# Ranking minibinder variants against a bacterial DNA alkylation repair enzyme

The target was a DNA alkylation repair enzyme from bacteria.

Target sequence: MSSDKIILQLKYFTTEQRRQTNEWFFKTGKGEYSEFDQFMNVRMPQIRQVAKQYFKDIVYDEIDKLIHHPIHEIRHCGLIILVNKYQSGDEASVFKYYLKNINSVNNWDLVDTTTPHIMGDYIYHHQDQLPLLFEFSKSNDLWKKRIAIVATFVFIKQGEFKPTFKIAKTLLIDTHDLIHKATGWMLREVYKKDHQAMQLFLQENYKQLSRITLRYAIELMVENQRLLYLKGKF

Starting minibinder: MRFSEMTREQLIEELVVFALTKNEDKADPDEIEKSTREELEKLSKKQLVKRLRRAHFEAGNPMPEEDYYKYPEEEQ

Predicted structure:
Amino acid sequence: MSSDKIILQLKYFTTEQRRQTNEWFFKTGKGEYSEFDQFMNVRMPQIRQVAKQYFKDIVYDEIDKLIHHPIHEIRHCGLIILVNKYQSGDEASVFKYYLKNINSVNNWDLVDTTTPHIMGDYIYHHQDQLPLLFEFSKSNDLWKKRIAIVATFVFIKQGEFKPTFKIAKTLLIDTHDLIHKATGWMLREVYKKDHQAMQLFLQENYKQLSRITLRYAIELMVENQRLLYLKGKF
Amino acid sequence: MRFSEMTREQLIEELVVFALTKNEDKADPDEIEKSTREELEKLSKKQLVKRLRRAHFEAGNPMPEEDYYKYPEEEQ
Repeated sequence: MSSDKIILQLKYFTTEQRRQTNEWFFKTGKGEYSEFDQFMNVRMPQIRQVAKQYFKDIVYDEIDKLIHHPIHEIRHCGLIILVNKYQSGDEASVFKYYLKNINSVNNWDLVDTTTPHIMGDYIYHHQDQLPLLFEFSKSNDLWKKRIAIVATFVFIKQGEFKPTFKIAKTLLIDTHDLIHKATGWMLREVYKKDHQAMQLFLQENYKQLSRITLRYAIELMVENQRLLYLKGKF
Repeated sequence: MRFSEMTREQLIEELVVFALTKNEDKADPDEIEKSTREELEKLSKKQLVKRLRRAHFEAGNPMPEEDYYKYPEEEQ
């Protein structure tokens, strides 16, 4: 299966009407995190559709051409093909390939749509690999840090919060909004599973939490409780 | 969710959350809530919706919903 055919299929779904939304949504302005990324304005359902059609027949040499492509949605499709291959049974080979090519996972949606399914799932079932997430959480690379915290989603879904809490504590000193948001998102997922475990984490770390992380983490609390946390009156 | 479908009370609650989330220069959070509610009570529902849209826009990219990383159901 040729990557050129996949690229052609994605070009079929291109729409100019999405350009302004993508520019705001991905922060492509000067000095913003996606300043140098390129977009062809293909929506996620179409990316998933193309990936699902071709994932069985494409080999890694052709996937290389997708995930190293300068256009965001082409890389995204290549990474979703990896998720489809992982879920079809190629777990170890996909994990090794994903890890080898981690620098291709270089925007928040690329992380969020692939990392729990590949990195999170594999490490949950091979927990001798858990230190890799701790290493990523200490990296200077924005995307490795986001991968570290988002990968813990699989642990949260299984009721295991210690990896999430350890990585979240490491990331409390980070200054980037995308780390604050991802940390808050994972804490919100902990709250869905165990209200007290998450609230204890907030209380123990309150002075170090960013306001963005706090707002995201408490989103599902009732109003009076959210206001108490925002005011520091818990 | 559509902001125009929210009740007036829900819109005000969310806007107070945004006001308290900002690290205002050492303002008392009780005073921030009080003054924010007083201002918002003067606004129509349409004005509250416009304010909430602006607050979300200025807060940056939304976090993905739980469904963002899910696949559509496959019947094949």

Structures and outcomes alike were computed, with each verdict coming from a model's view of the interface and none from an experiment.

## 1. E14->L

The substitution E14->L, in the binder's first helix, was predicted to weaken binding. The glutamate had formed a salt bridge with target R226, and with leucine there the model could not place the binder reliably. Leucine has no charge to offer an arginine, so the missing ion pair was the likely cause. The starting sequence remained the working design.

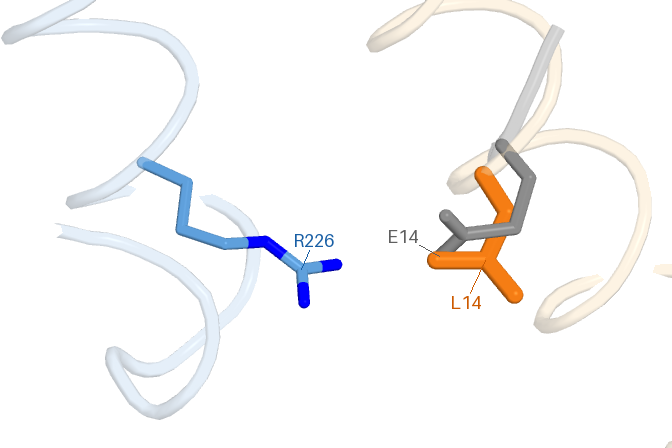
Binder E14->L beside target R226, with the old side chain in gray, the new one in orange and the target in blue. Dashes in these pictures mark polar contacts in a single prediction; the discussion ignores those that don't recur across predictions.

## 2. E24->Y

With E24->Y, further along the first helix, the modelled interaction got much stronger. The glutamate had made no lasting contact with the target, whereas the tyrosine lay against target R211, L230 and K231 in a shifted pose. An aromatic ring can cover both a leucine and the hydrocarbon stems of arginine and lysine, which probably explained the gain. This variant became the working design.

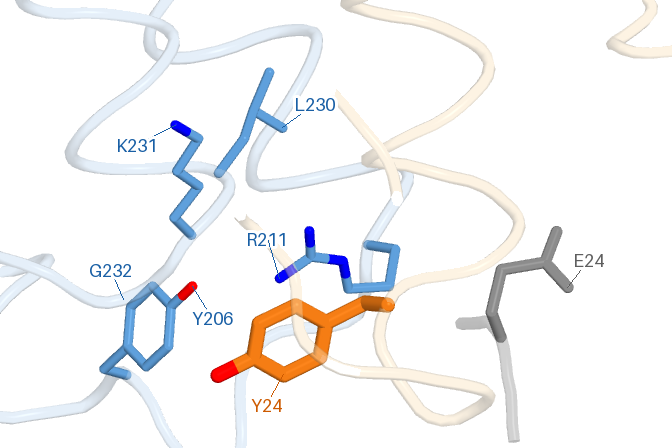
Binder E24->Y among target Y206, R211, L230, K231 and G232, with the old binder overlaid on the new pose.

## 3. P72->K

P72->K, in the loop near the binder's C terminus, left predicted binding about the same. Neither side chain held a steady contact with the target. As the pose moved, binder E13 gained a salt bridge with target R226 and binder M63 and Y68 met target W24, while binder N61 lost its hydrogen bond to target Y216. These changes may have offset one another, and the proline stayed.

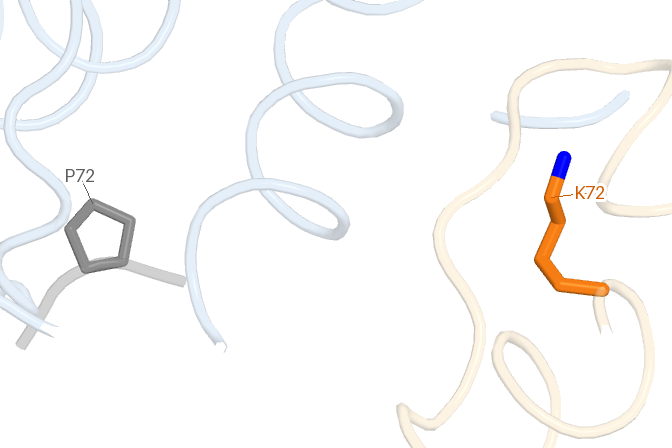
Binder P72->K, with the old binder overlaid on the new pose and no target residue near enough to draw.

## 4. P62->N

The model tolerated P62->N, in the loop after the binder's third helix, without favoring it. Proline had rested on target F25. In an altered pose, asparagine hydrogen-bonded to target Y33 and the backbone of F25, and leaned on target W108 and L178. Polar groups must shed water to make such bonds, which may be why they brought no net benefit. The substitution was not kept.

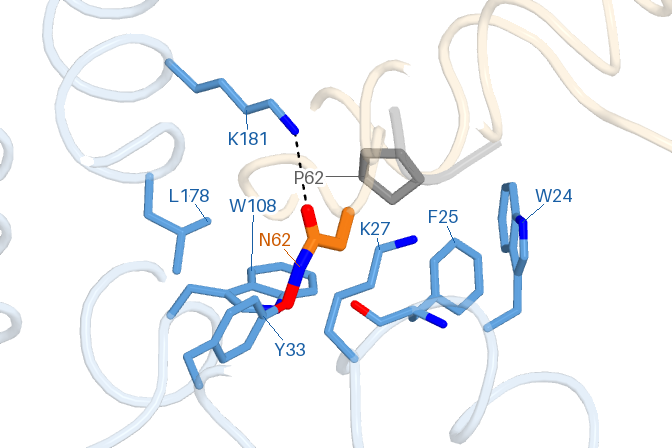
Binder P62->N with nearby target residues, including F25, Y33, W108 and L178.

## 5. F57->I

By the model, a binder with F57->I in its third helix was about as likely to bind as the working design. The pose shifted, but isoleucine sat against target W24 just as phenylalanine had. This suggested that the tryptophan could accept either an aliphatic or an aromatic hydrophobic partner. Phenylalanine was retained.

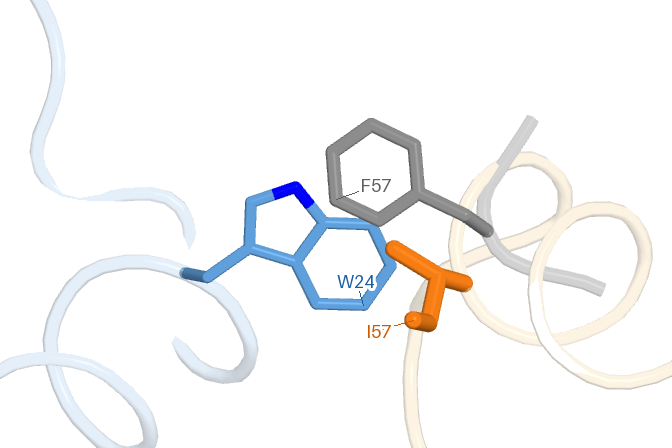
Binder F57->I next to target W24.

## 6. T21->D

T21->D, in the first helix, was predicted to be severely damaging. Threonine had nestled against target R211 and R215, while the aspartate variant gave no trustworthy arrangement of the two chains. An acid might seem a natural partner for two arginines, but this site may depend on close packing, which a short, strongly hydrated side chain would supply poorly. The working design kept its threonine.

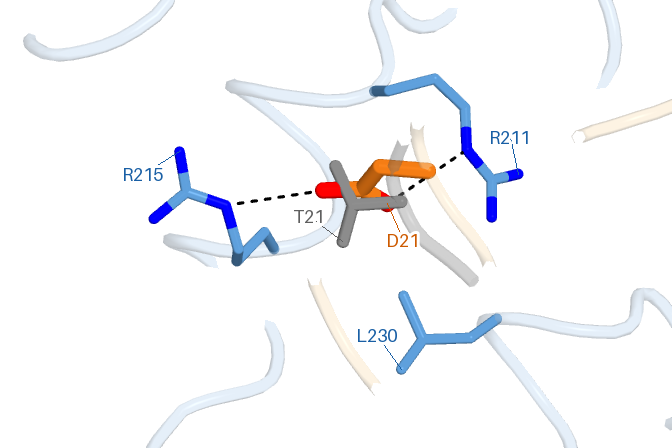
Binder T21->D with target R211, R215 and L230.

## 7. P72->N

The modelled interaction was essentially unchanged by P72->N in the binder's tail. Where proline had no steady partner, asparagine grazed target R18, T21 and F25, and the shifted pose brought binder N61 against target K181. These contacts were presumably too light to matter, and the variant was set aside.

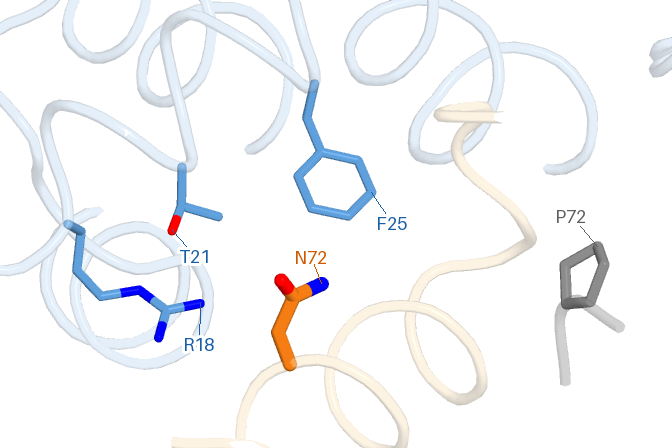
Binder P72->N near target R18, T21 and F25, with the old binder overlaid on the new pose.

## 8. D30->W

D30->W, in the second helix, made the design far less likely to bind, by the model. Aspartate had formed salt bridges with target K231 and K233, and with tryptophan the binder's placement became uncertain. Removing the charge that paired with these lysines probably did the harm, although the bulky ring could also have contributed. The aspartate stayed.

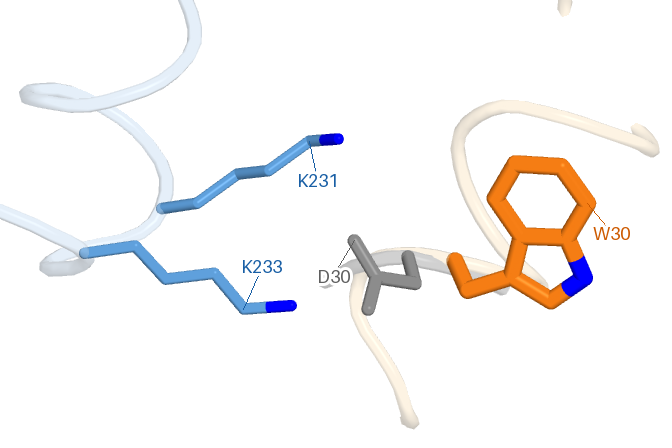
Binder D30->W beside target K231 and K233, with the variant overlaid on the earlier design's pose.

## 9. N61->D

N61->D, in the loop after the third helix, was predicted to strengthen binding. Asparagine had pressed against target Y216 and hydrogen-bonded to it. Aspartate preserved both interactions and added a salt bridge with target R215 and a backbone hydrogen bond to target W24. The pose also moved, bringing binder E73 onto target F153.

The two side chains are nearly the same shape, so the likeliest explanation was a complementary charge gained without sacrificing the existing fit. The substitution joined Y24 in the working design.

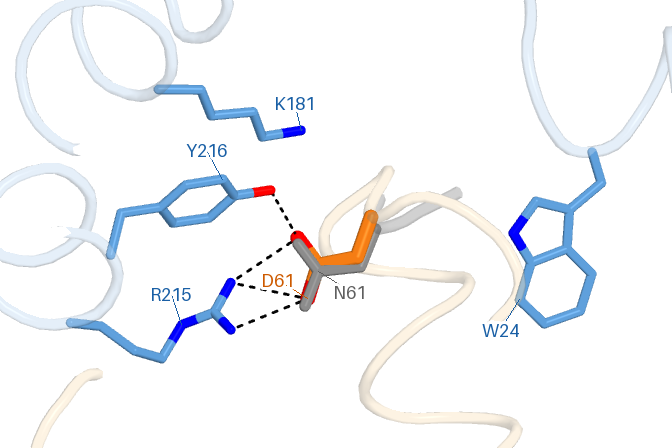
Binder N61->D among target W24, K181, R215 and Y216.

## 10. T21->E

With T21->E in the first helix, the modelled interaction got weaker. Glutamate kept threonine's backbone hydrogen bond to target R211 and its packing against target R211 and R215, and even added a salt bridge with R215. The contacts alone therefore did not explain the loss. Since both acids fared badly here, confining a carboxylate at this site may cost more than an ion pair repays. Threonine was retained.

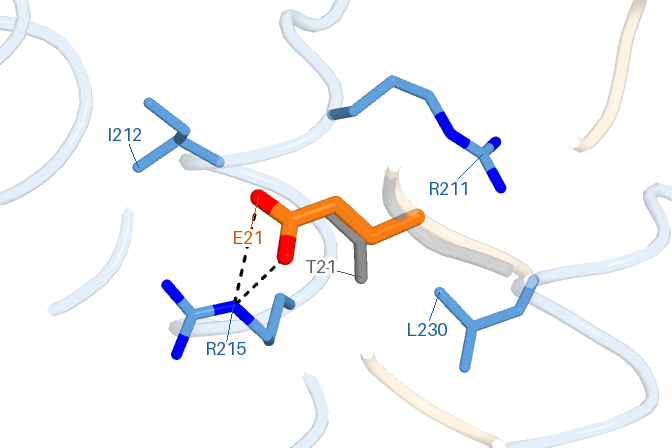
Binder T21->E with target R211, I212, R215 and L230.

## 11. Y68->N

Y68->N, in the fourth helix, was predicted to be tolerated, with no real gain or loss. Tyrosine had lain against target R18, F25 and F26, whereas asparagine found no stable partner. The neighboring binder Y69 picked up packing and a hydrogen bond with target R18, perhaps compensating. The working design did not change.

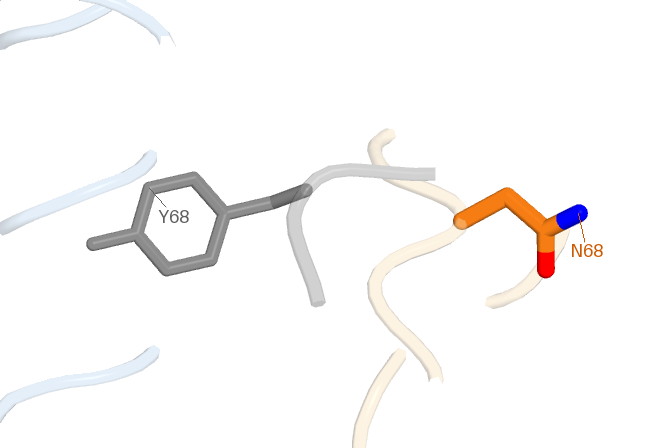
Binder Y68->N, with the old binder overlaid on the new pose and no target residue within drawing range.

## 12. E13->F

The first-helix substitution E13->F was predicted to be advantageous. Glutamate had sat against target E223, putting two negative charges close together. Phenylalanine still touched E223 and also reached target R226 and L227, while binder E33 gained contact with L227. Relief of repulsion and added nonpolar packing could each have helped, and this variant could not separate them. F13 was carried forward with Y24 and D61.

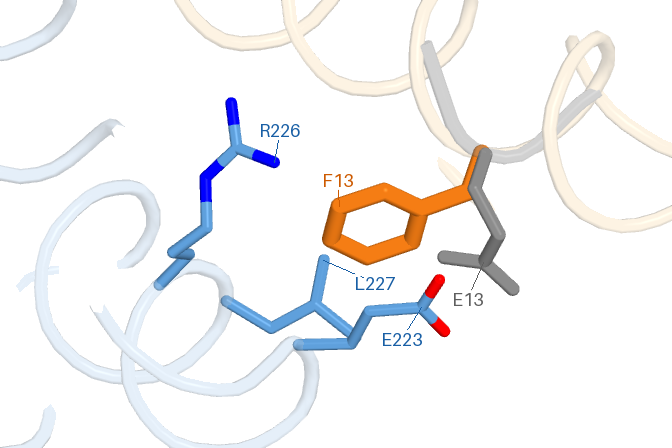
Binder E13->F beside target E223, R226 and L227.

## 13. Y68->Q

Y68->Q made no appreciable difference to predicted binding. In the updated working design, this fourth-helix tyrosine no longer held a steady contact with the target. Glutamine reached target M44, but that touch apparently added little, and it was not adopted.

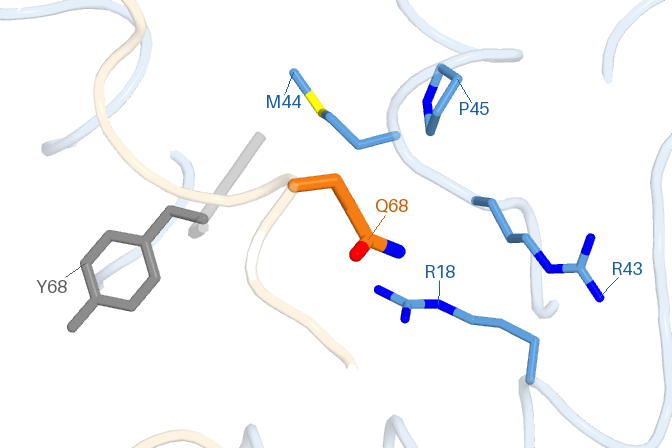
Binder Y68->Q near target R18, R43, M44 and P45, with the old binder overlaid on the new pose.

## 14. Y69->Q

One residue along the same helix, Y69->Q was neutral in the model. Tyrosine had rested on target T113, while glutamine had no persistent contact in the shifted pose. That packing therefore seemed dispensable, though with nothing gained the tyrosine stayed.

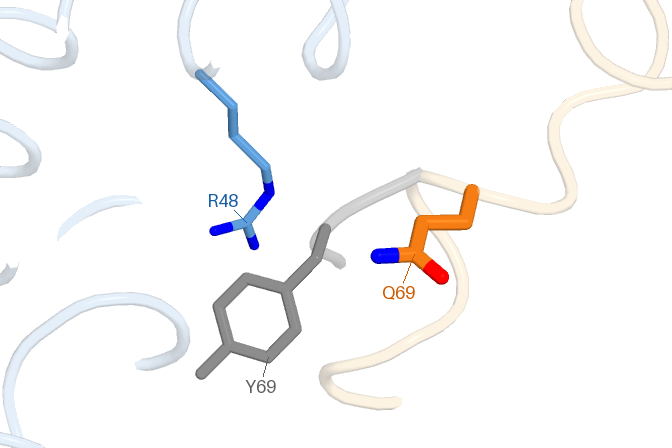
Binder Y69->Q near target R48, with the old binder overlaid on the new pose.

## 15. M63->W

Predicted binding held level with M63->W, in the loop before the fourth helix. Methionine and tryptophan both lay against target F25. The larger side chain found no additional partner, which may be why its extra surface went unrewarded. Methionine was kept.

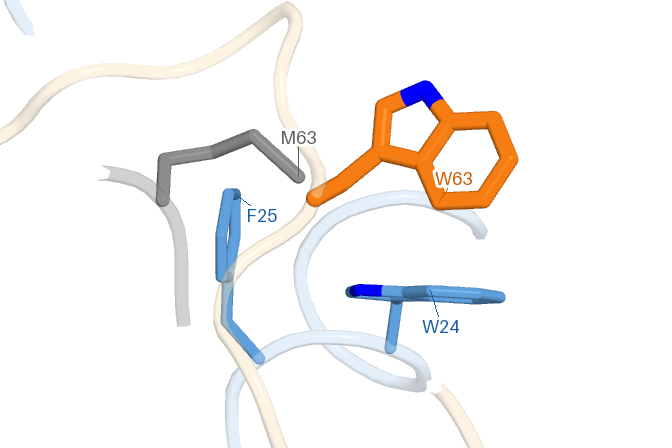
Binder M63->W beside target W24 and F25, with the old binder overlaid on the new pose.

## 16. Y68->H

The Y68->H variant was neither more nor less likely to bind, by the model. Histidine met target F25 as the pose moved, where tyrosine had lacked a stable contact. Once more, a contact from this fourth-helix position seemed to count for little, and the working design stood.

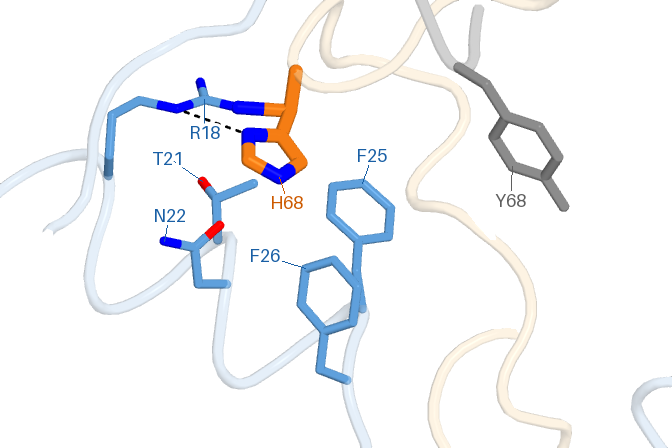
Binder Y68->H near target R18, T21, N22, F25 and F26, with the old binder overlaid on the new pose.

## 17. E65->Y

E65->Y, early in the fourth helix, left the modelled interaction about as strong as before. Neither residue engaged the target consistently. The same exchange had helped at binder position 24, probably because the ring there had a surface to settle on. Here it was not carried forward.

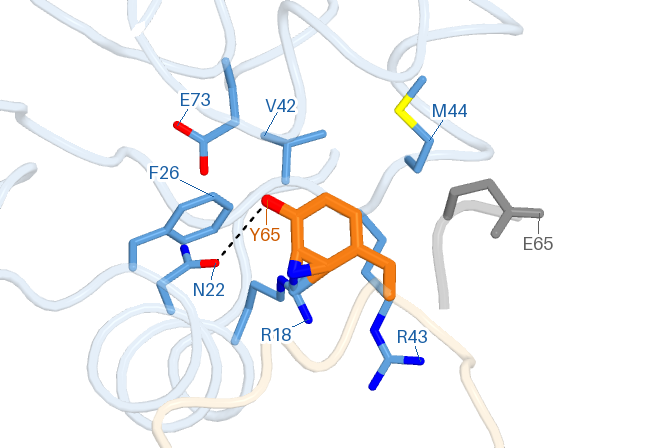
Binder E65->Y near target residues including R18, F26, R43 and M44, with the old binder overlaid on the new pose.

## 18. Y68->K

Y68->K was predicted to have little effect on binding. The pose shifted, but lysine, like the tyrosine it replaced in the fourth helix, made no lasting contact with the target. Its positive charge apparently had nothing to pair with, and the tyrosine remained.

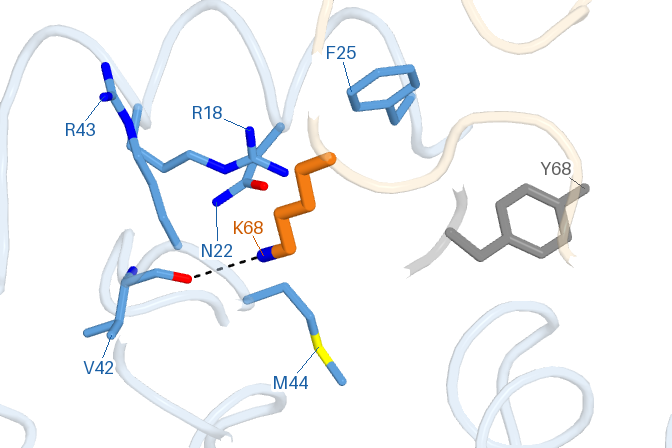
Binder Y68->K near target residues including R18, N22, F25 and M44, with the old binder overlaid on the new pose.

## The overall best design

The best design carried E13->F/E24->Y/N61->D. It was predicted to bind far better than the starting sequence, and its interface was modelled with confidence.

Final sequence: MRFSEMTREQLIFELVVFALTKNYDKADPDEIEKSTREELEKLSKKQLVKRLRRAHFEAGDPMPEEDYYKYPEEEQ

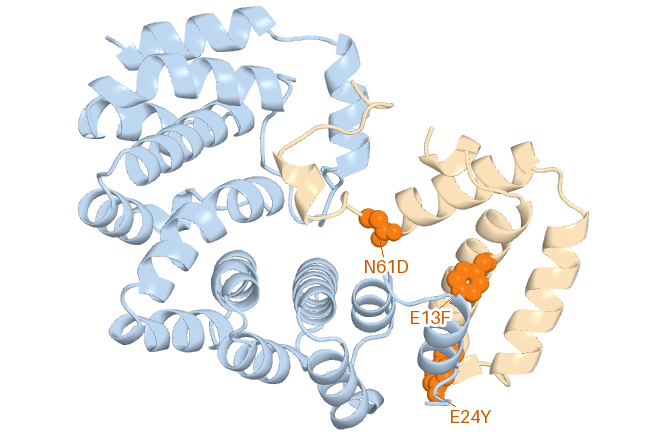
The whole final complex, with the target in pale blue, the binder in pale orange and the side chains that differ from the start as orange spheres.

## What this target wants from a binder

The predictions favored an interface built on the binder's first two helices, facing the target from R211 to K233. Aromatic side chains suited two binder positions: phenylalanine at 13, against target E223, R226 and L227, and tyrosine at 24, against target R211, L230 and K231. Between them, small, neutral threonine was preferred to either acid at 21. Binder V17, F18 and L20 filled out this face but were never varied.

Acidic side chains were favored at binder position 14, opposite target R226, at 30, opposite target K231 and K233, and at loop position 61, beside target R215 and Y216. Around target W24 and F25, the model accepted either hydrophobic residue tried at binder positions 57 and 63. It was similarly indifferent to the substitutions at 62, 65, 68, 69 and 72.

The predictions argued against trading the salt bridges at binder positions 14 and 30 for hydrophobic bulk, leaving an acid at 13 next to target E223, or placing one at 21, even with target arginines close by.